# Editing a nanobody against ZapC

The target is the cell division protein ZapC from Pseudaeromonas.

Target sequence: MILLPDDQWRWCYDEGRDKLLLDLTDEMQFETAYQAKQLSPSARQSHPFSLEDASYYFHLLECIGELPFSEPERVQLVLNAIAFCRFGKPMMPQSWYFKEVGLQPQPPLLGEVFSLIAEQGHGDFLVIEPGDKASVCLFLGDRLPVAEDKCLRQSSVIKVMNNRLVPFHAVSRALMQLA

Starting nanobody, numbered sequentially like the target: QVQLVESGGGLVQAGGSLRLSCAASGRTSIIIAMGWFRQAPGKEREIVGAIRQGGGSTYYADSVRGRVTISRDYAQNTVYLQMNSLKPEDTAVYYCAAVGYFIIPGSDKAEQYVYWGQGTQVTVSS

All structures and binding effects here are predictions; none of these binders has been made or assayed.

## G55->S, I103->L and D108->R

The starting nanobody is the first template, the best design so far against which a mutant is judged. Its G55 backbone hydrogen-bonds to target D124, I103 rests against target K99, and D108 forms a salt bridge with target R164 while bonding backbone to backbone with target E100.

Together, the edits are expected to hurt binding. S55 adds a hydrogen bond and L103 keeps its contact. R108 gains a salt bridge to E100 but now faces the like-charged R164, so the reversal may merely relocate a repulsion.

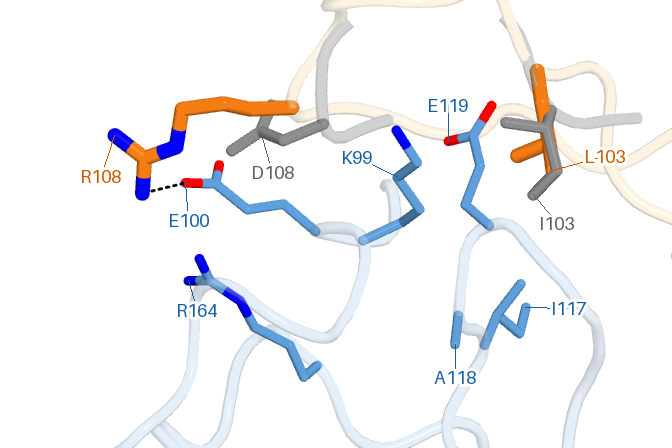
D108->R and I103->L near target K99, E100 and R164, with old side chains gray, new ones orange and target residues blue. Dashes in these pictures mark polar contacts in a single prediction; the description keeps to bonds found in a majority of the models.

## G54->S, G55->L and K109->R

In CDR2, G54 grazes target D124 and G55 bonds to it through the backbone. In CDR3, K109 lies against target E100.

This mutant is expected to help, and it becomes the template. S54 hydrogen-bonds to D124, R109 stays against E100, and L55 reaches target L67 and L140. Covering that hydrophobic patch plausibly outweighs the lost backbone bond, though no edit can take sole credit.

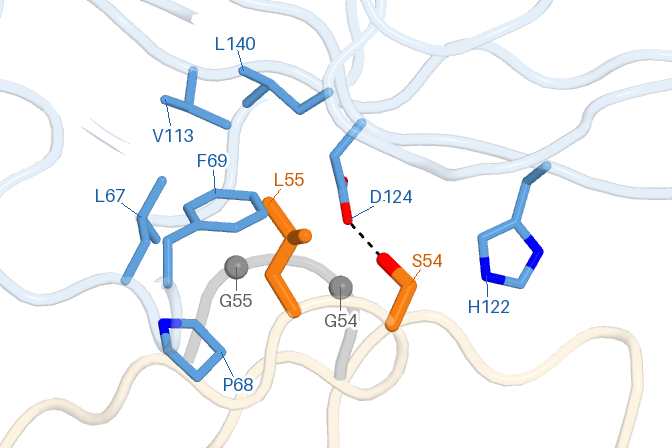
G55->L and G54->S beside target L67, D124 and L140.

## L55->K, Y59->Q and V114->F

The template's L55 covers target L67, D124 and L140, Y59 meets target F168, and V114 sits against target L175 and L178.

The combination is expected to hurt badly, and no reliable binding arrangement emerges. A charge among leucines, a lost aromatic ring and extra bulk against the target's C-terminal helix are all plausible causes.

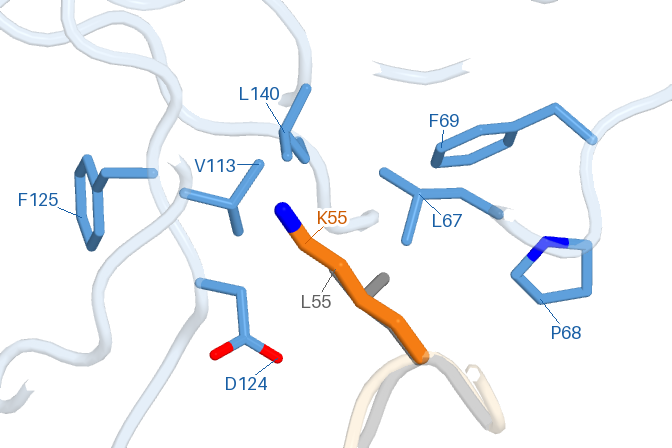
L55->K, laid onto the template's pose, near target L67, F69, D124 and L140.

## T58->V, D108->Y and E111->L

Binder T58 and E111 only brush target E66 and G102, respectively. D108 holds its backbone bond to target E100.

These edits are expected to hurt severely, leaving the nanobody's placement uncertain. All three make polar positions more hydrophobic, which may be unfavorable at exposed sites, but the contacts cannot identify a cause.

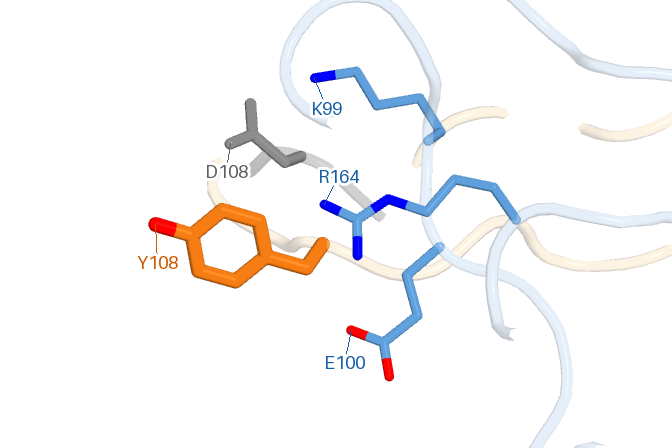
D108->Y near target K99, E100 and R164.

## R52->F, V99->I and Q112->V

Binder R52 hydrogen-bonds to target S115, forms a salt bridge with D124 and lies against F168. Binder V99 contacts target V171 and L175, while Q112 skims target V101, L103 and V166.

The mutant is expected to hurt. I99 shifts to target A170 and V171, and V112 settles against target V101. F52 still touches S115 and F168 but cannot make arginine's polar bonds, a likely cost.

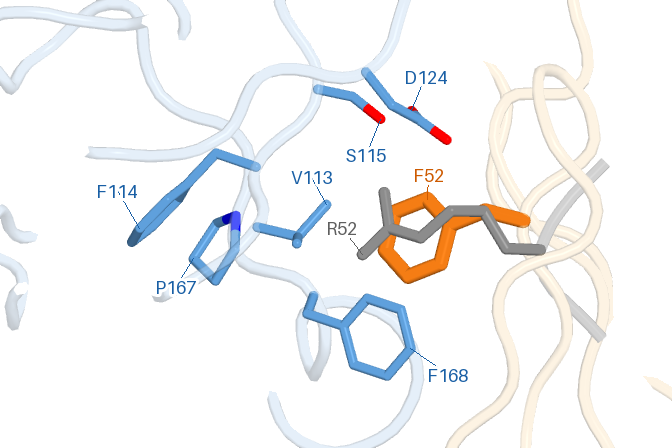
R52->F among target S115, D124 and F168.

## Y59->M, I103->A and V114->I

Each of these binder residues has a packing partner on the target: F168 for Y59, K99 for I103, and L175 and L178 for V114.

Replacing all three is expected to hurt greatly, and the complex cannot be modelled with confidence. Alanine may be too short to cover the hydrocarbon stem of K99, although the other edits could contribute.

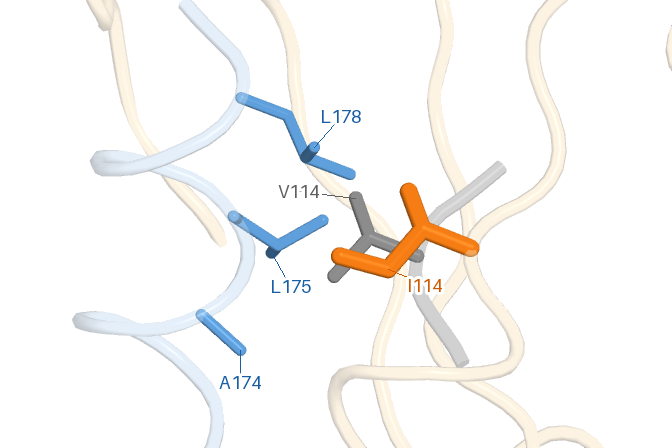
V114->I beside target A174, L175 and L178.

## S57->Q, T58->V and E111->G

All three binder positions are peripheral: S57 lightly touches target L67 and F168, T58 target E66, and E111 target G102.

The edits are expected to hurt considerably. Q57 meets L67, while V58 and G111 make no lasting contact. Binder R52 and S54 lose their hydrogen bonds to target S115 and D124, suggesting that the edits disturb CDR2 indirectly.

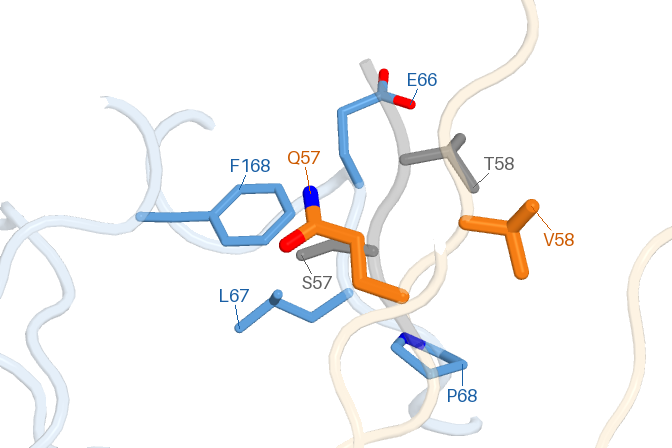
S57->Q and T58->V near target E66, L67 and F168.

## I103->V

Binder I103 leans on target K99, and valine shortens it by one carbon.

This edit alone is expected to hurt sharply, with no dependable pose remaining. The position may need length to reach the lysine or brace CDR3. That would fit the alanine mutant, and also leucine's retention of the contact, although the leucine mutant fell short too.

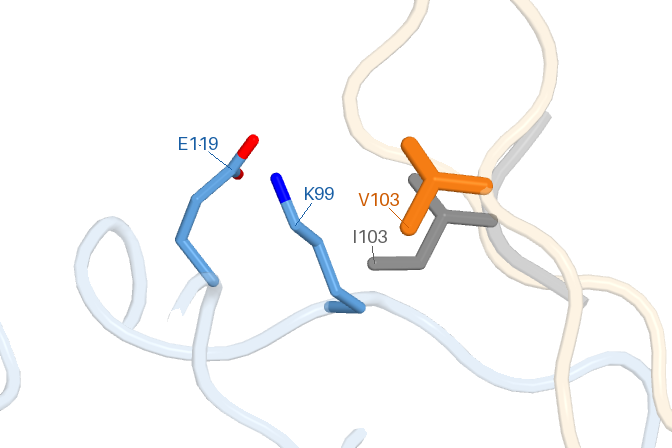
I103->V beside target K99 and E119.

## S29->F, S54->M and R109->Y

In the template, S29 grazes target H122, S54 hydrogen-bonds to target D124, and R109 contacts target E100.

The larger, less polar set is expected to hurt. F29 finds no steady partner, M54 moves against target H122 and G123, and Y109 stays by E100. The nanobody shifts, gaining contacts through I30 and I32 but losing others, including V114's with target L175. The gains apparently do not cover the losses.

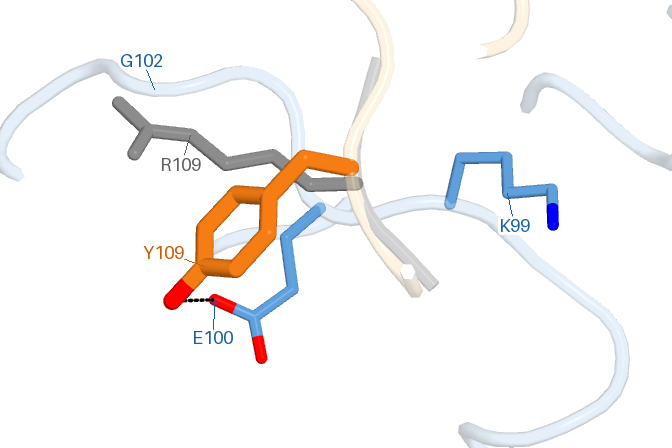
R109->Y near target K99, E100 and G102.

## T28->N, Q53->L and F102->E

These residues lie in CDR1, CDR2 and CDR3, respectively, and none touches the target consistently.

Changing them is expected to help, and all three pass into the template. Only L53 reaches the target, just brushing H122. The pose shifts, bringing binder I30 against target I117, G121 and H122, while S54 loses its bond to target D124. The preceding mutant made some of the same exchanges and fared worse, so contacts alone do not explain the gain.

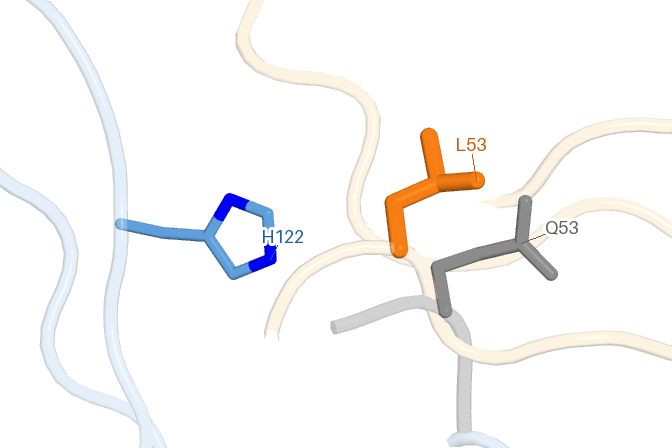
Q53->L beside target H122.

## Y113->K

Binder Y113, near the end of CDR3, has no steady target partner.

The edit is expected to help, so the template now carries K113. The lysine makes no lasting contact either, but binder I32 gains one with target I117, and R52 hydrogen-bonds to target S172. The benefit is presumably indirect, perhaps through the shape of CDR3.

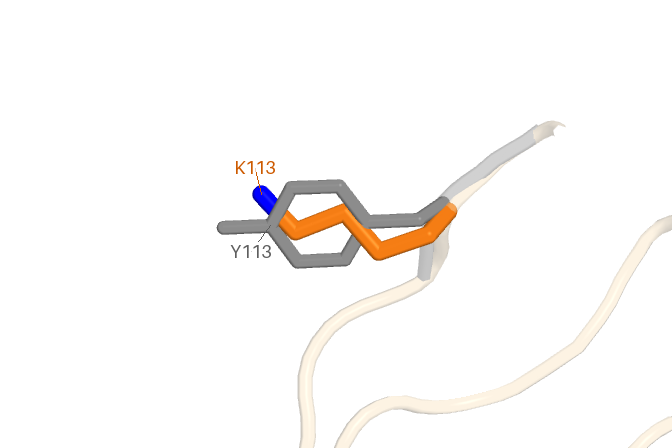
Y113->K, with no target residue close enough to be drawn.

## I32->S, S54->N and V99->T

Binder I32 touches target I117, H122 and V171, and S54 now rests on H122. Binder V99 fits against target V171, A174 and L175.

This more polar mutant is expected to hurt. S32 and N54 hydrogen-bond to H122, and T99 to the V171 backbone, but binder positions 30 and 32 both lose I117. New hydrogen bonds, which must compete with water, probably cannot repay the lost hydrophobic packing.

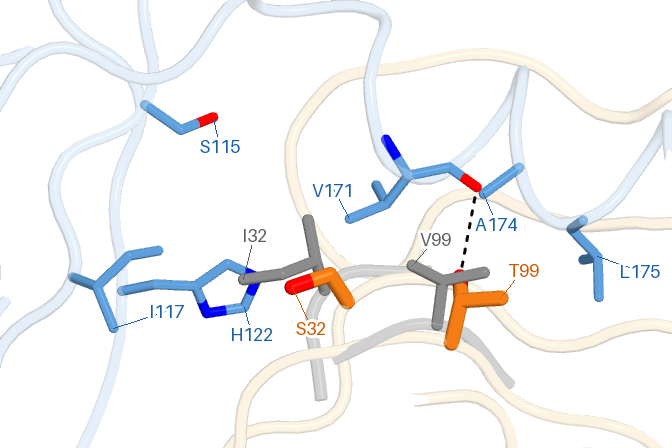
V99->T and I32->S near target I117, H122, V171 and L175.

## G35->D, I103->L and S107->N

The template's G35 lies just within reach of target L175, I103 contacts target K99 and E119, and S107 skims K99.

Taken together, the edits are expected to hurt. L103 keeps both partners and N107 bonds to K99 through its backbone. However, D35 puts a charge against hydrophobic L175, and binder R52 loses its salt bridge to target D124. Either could account for the decline.

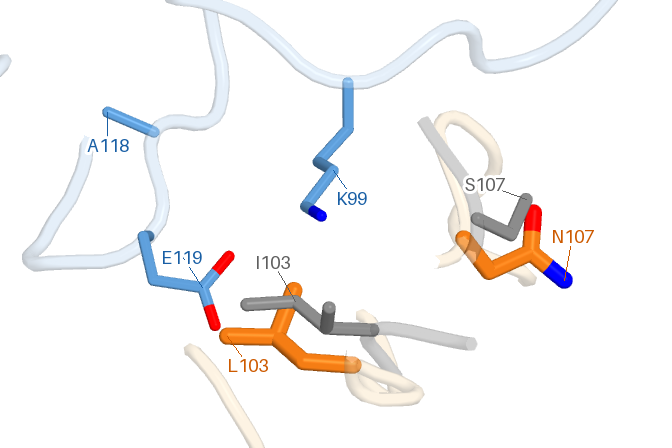
I103->L and S107->N beside target K99, A118 and E119.

## D108->Y, R109->Y and V114->I

Binder D108 has its backbone bond to target E100 and a salt bridge with target R164. R109 grazes target K99 and E100, and V114 contacts target L178.

These edits are expected to hurt. Y109 lies against E100 and I114 keeps L178. Y108 preserves the backbone bond but gives up the salt bridge. Every mutant lacking D108 has fared worse, hinting that the aspartate matters, though it is never changed alone.

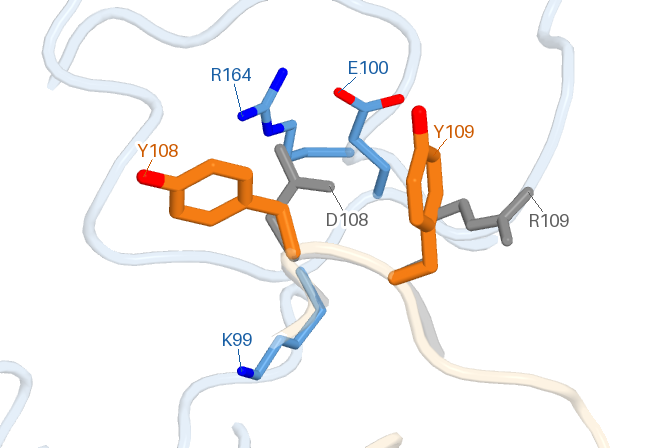
D108->Y and R109->Y near target K99, E100 and R164.

## R52->S

Binder R52 now hydrogen-bonds to target S115, S172 and the F168 backbone, lies along F168, and pairs with D124.

Serine here is expected to hurt heavily. It only just reaches D124 and F168, and a restored bond from binder S54 to D124 does not compensate. Together with the phenylalanine mutant, this suggests that the site needs both arginine's reach and its charged, hydrogen-bonding tip.

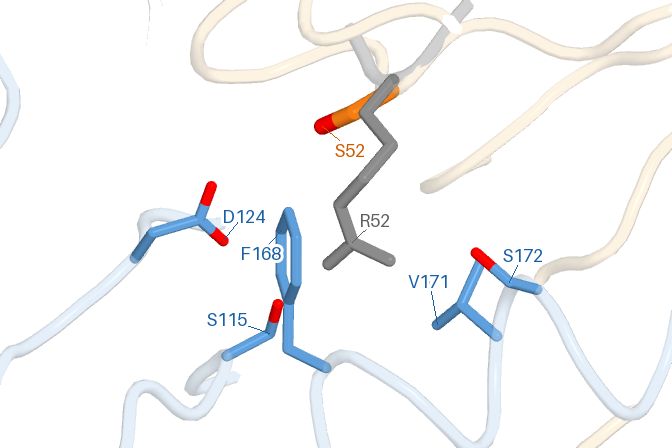
R52->S among target S115, D124, F168 and S172.

## A50->V, S54->N and V114->I

Binder A50 sits at the edge of target L175, S54 rests on target H122, and V114 touches target L178.

The mutant is expected to make little difference, and the template stands. N54 bonds to the target D124 backbone, and I114 keeps L178. V50 gains contact with L175 as binder F37 loses it, possibly an even trade. This result suggests that N54 and I114 were not the main faults in earlier mutants.

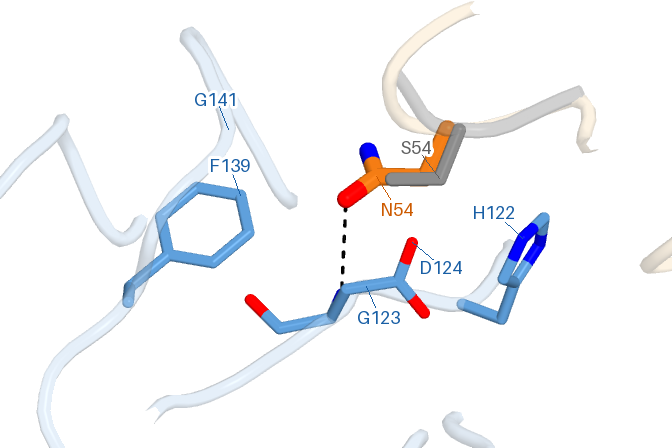
S54->N beside target H122, G123 and D124.

## The resulting design

The best design carries T28->N, Q53->L, G54->S, G55->L, F102->E, K109->R and Y113->K. It is expected to bind far better than the start, and its interface is modelled with confidence.

Final sequence: QVQLVESGGGLVQAGGSLRLSCAASGRNSIIIAMGWFRQAPGKEREIVGAIRLSLGSTYYADSVRGRVTISRDYAQNTVYLQMNSLKPEDTAVYYCAAVGYEIIPGSDRAEQKVYWGQGTQVTVSS

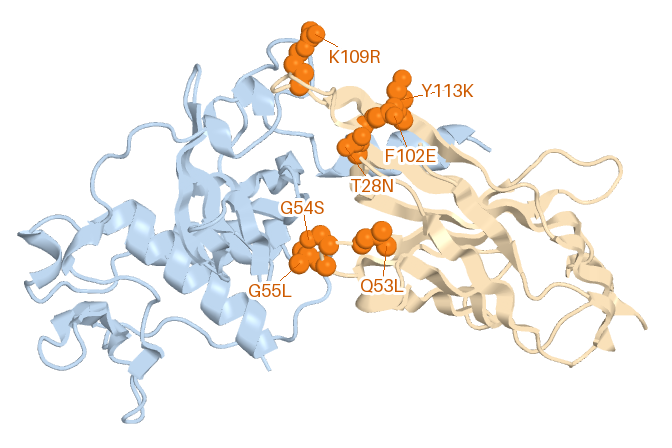
The whole final complex, with the target pale blue, the binder pale orange and side chains that differ from the start as orange spheres.

## What the predictions favor against ZapC

The clearest preferences, each supported by a single edit, are for arginine at binder position 52, bridging target S115, D124, F168 and S172, and for isoleucine over valine at 103, against target K99. Binder D108 also appears useful, pairing with target R164 while the backbones of D108 and A110 bond to target E100.

Elsewhere the predictions favor hydrophobic side chains. Binder L55 covers target L67, P68, F69 and L140, while I30, I32 and Y101 surround target I117. Binder F37, I47, Y59, V99, V114 and W116 line the target's C-terminal end, from V171 to A179. Away from the interface, lysine is favored over tyrosine at binder position 113.

The predictions discourage shortening binder residues 52 or 103. More tentatively, since the edits came in groups, they discourage charges at 35 or 55, polar replacements at 32 and 99, tyrosines at 108 and 109, and disturbing T58 and E111, however slight their contacts appear.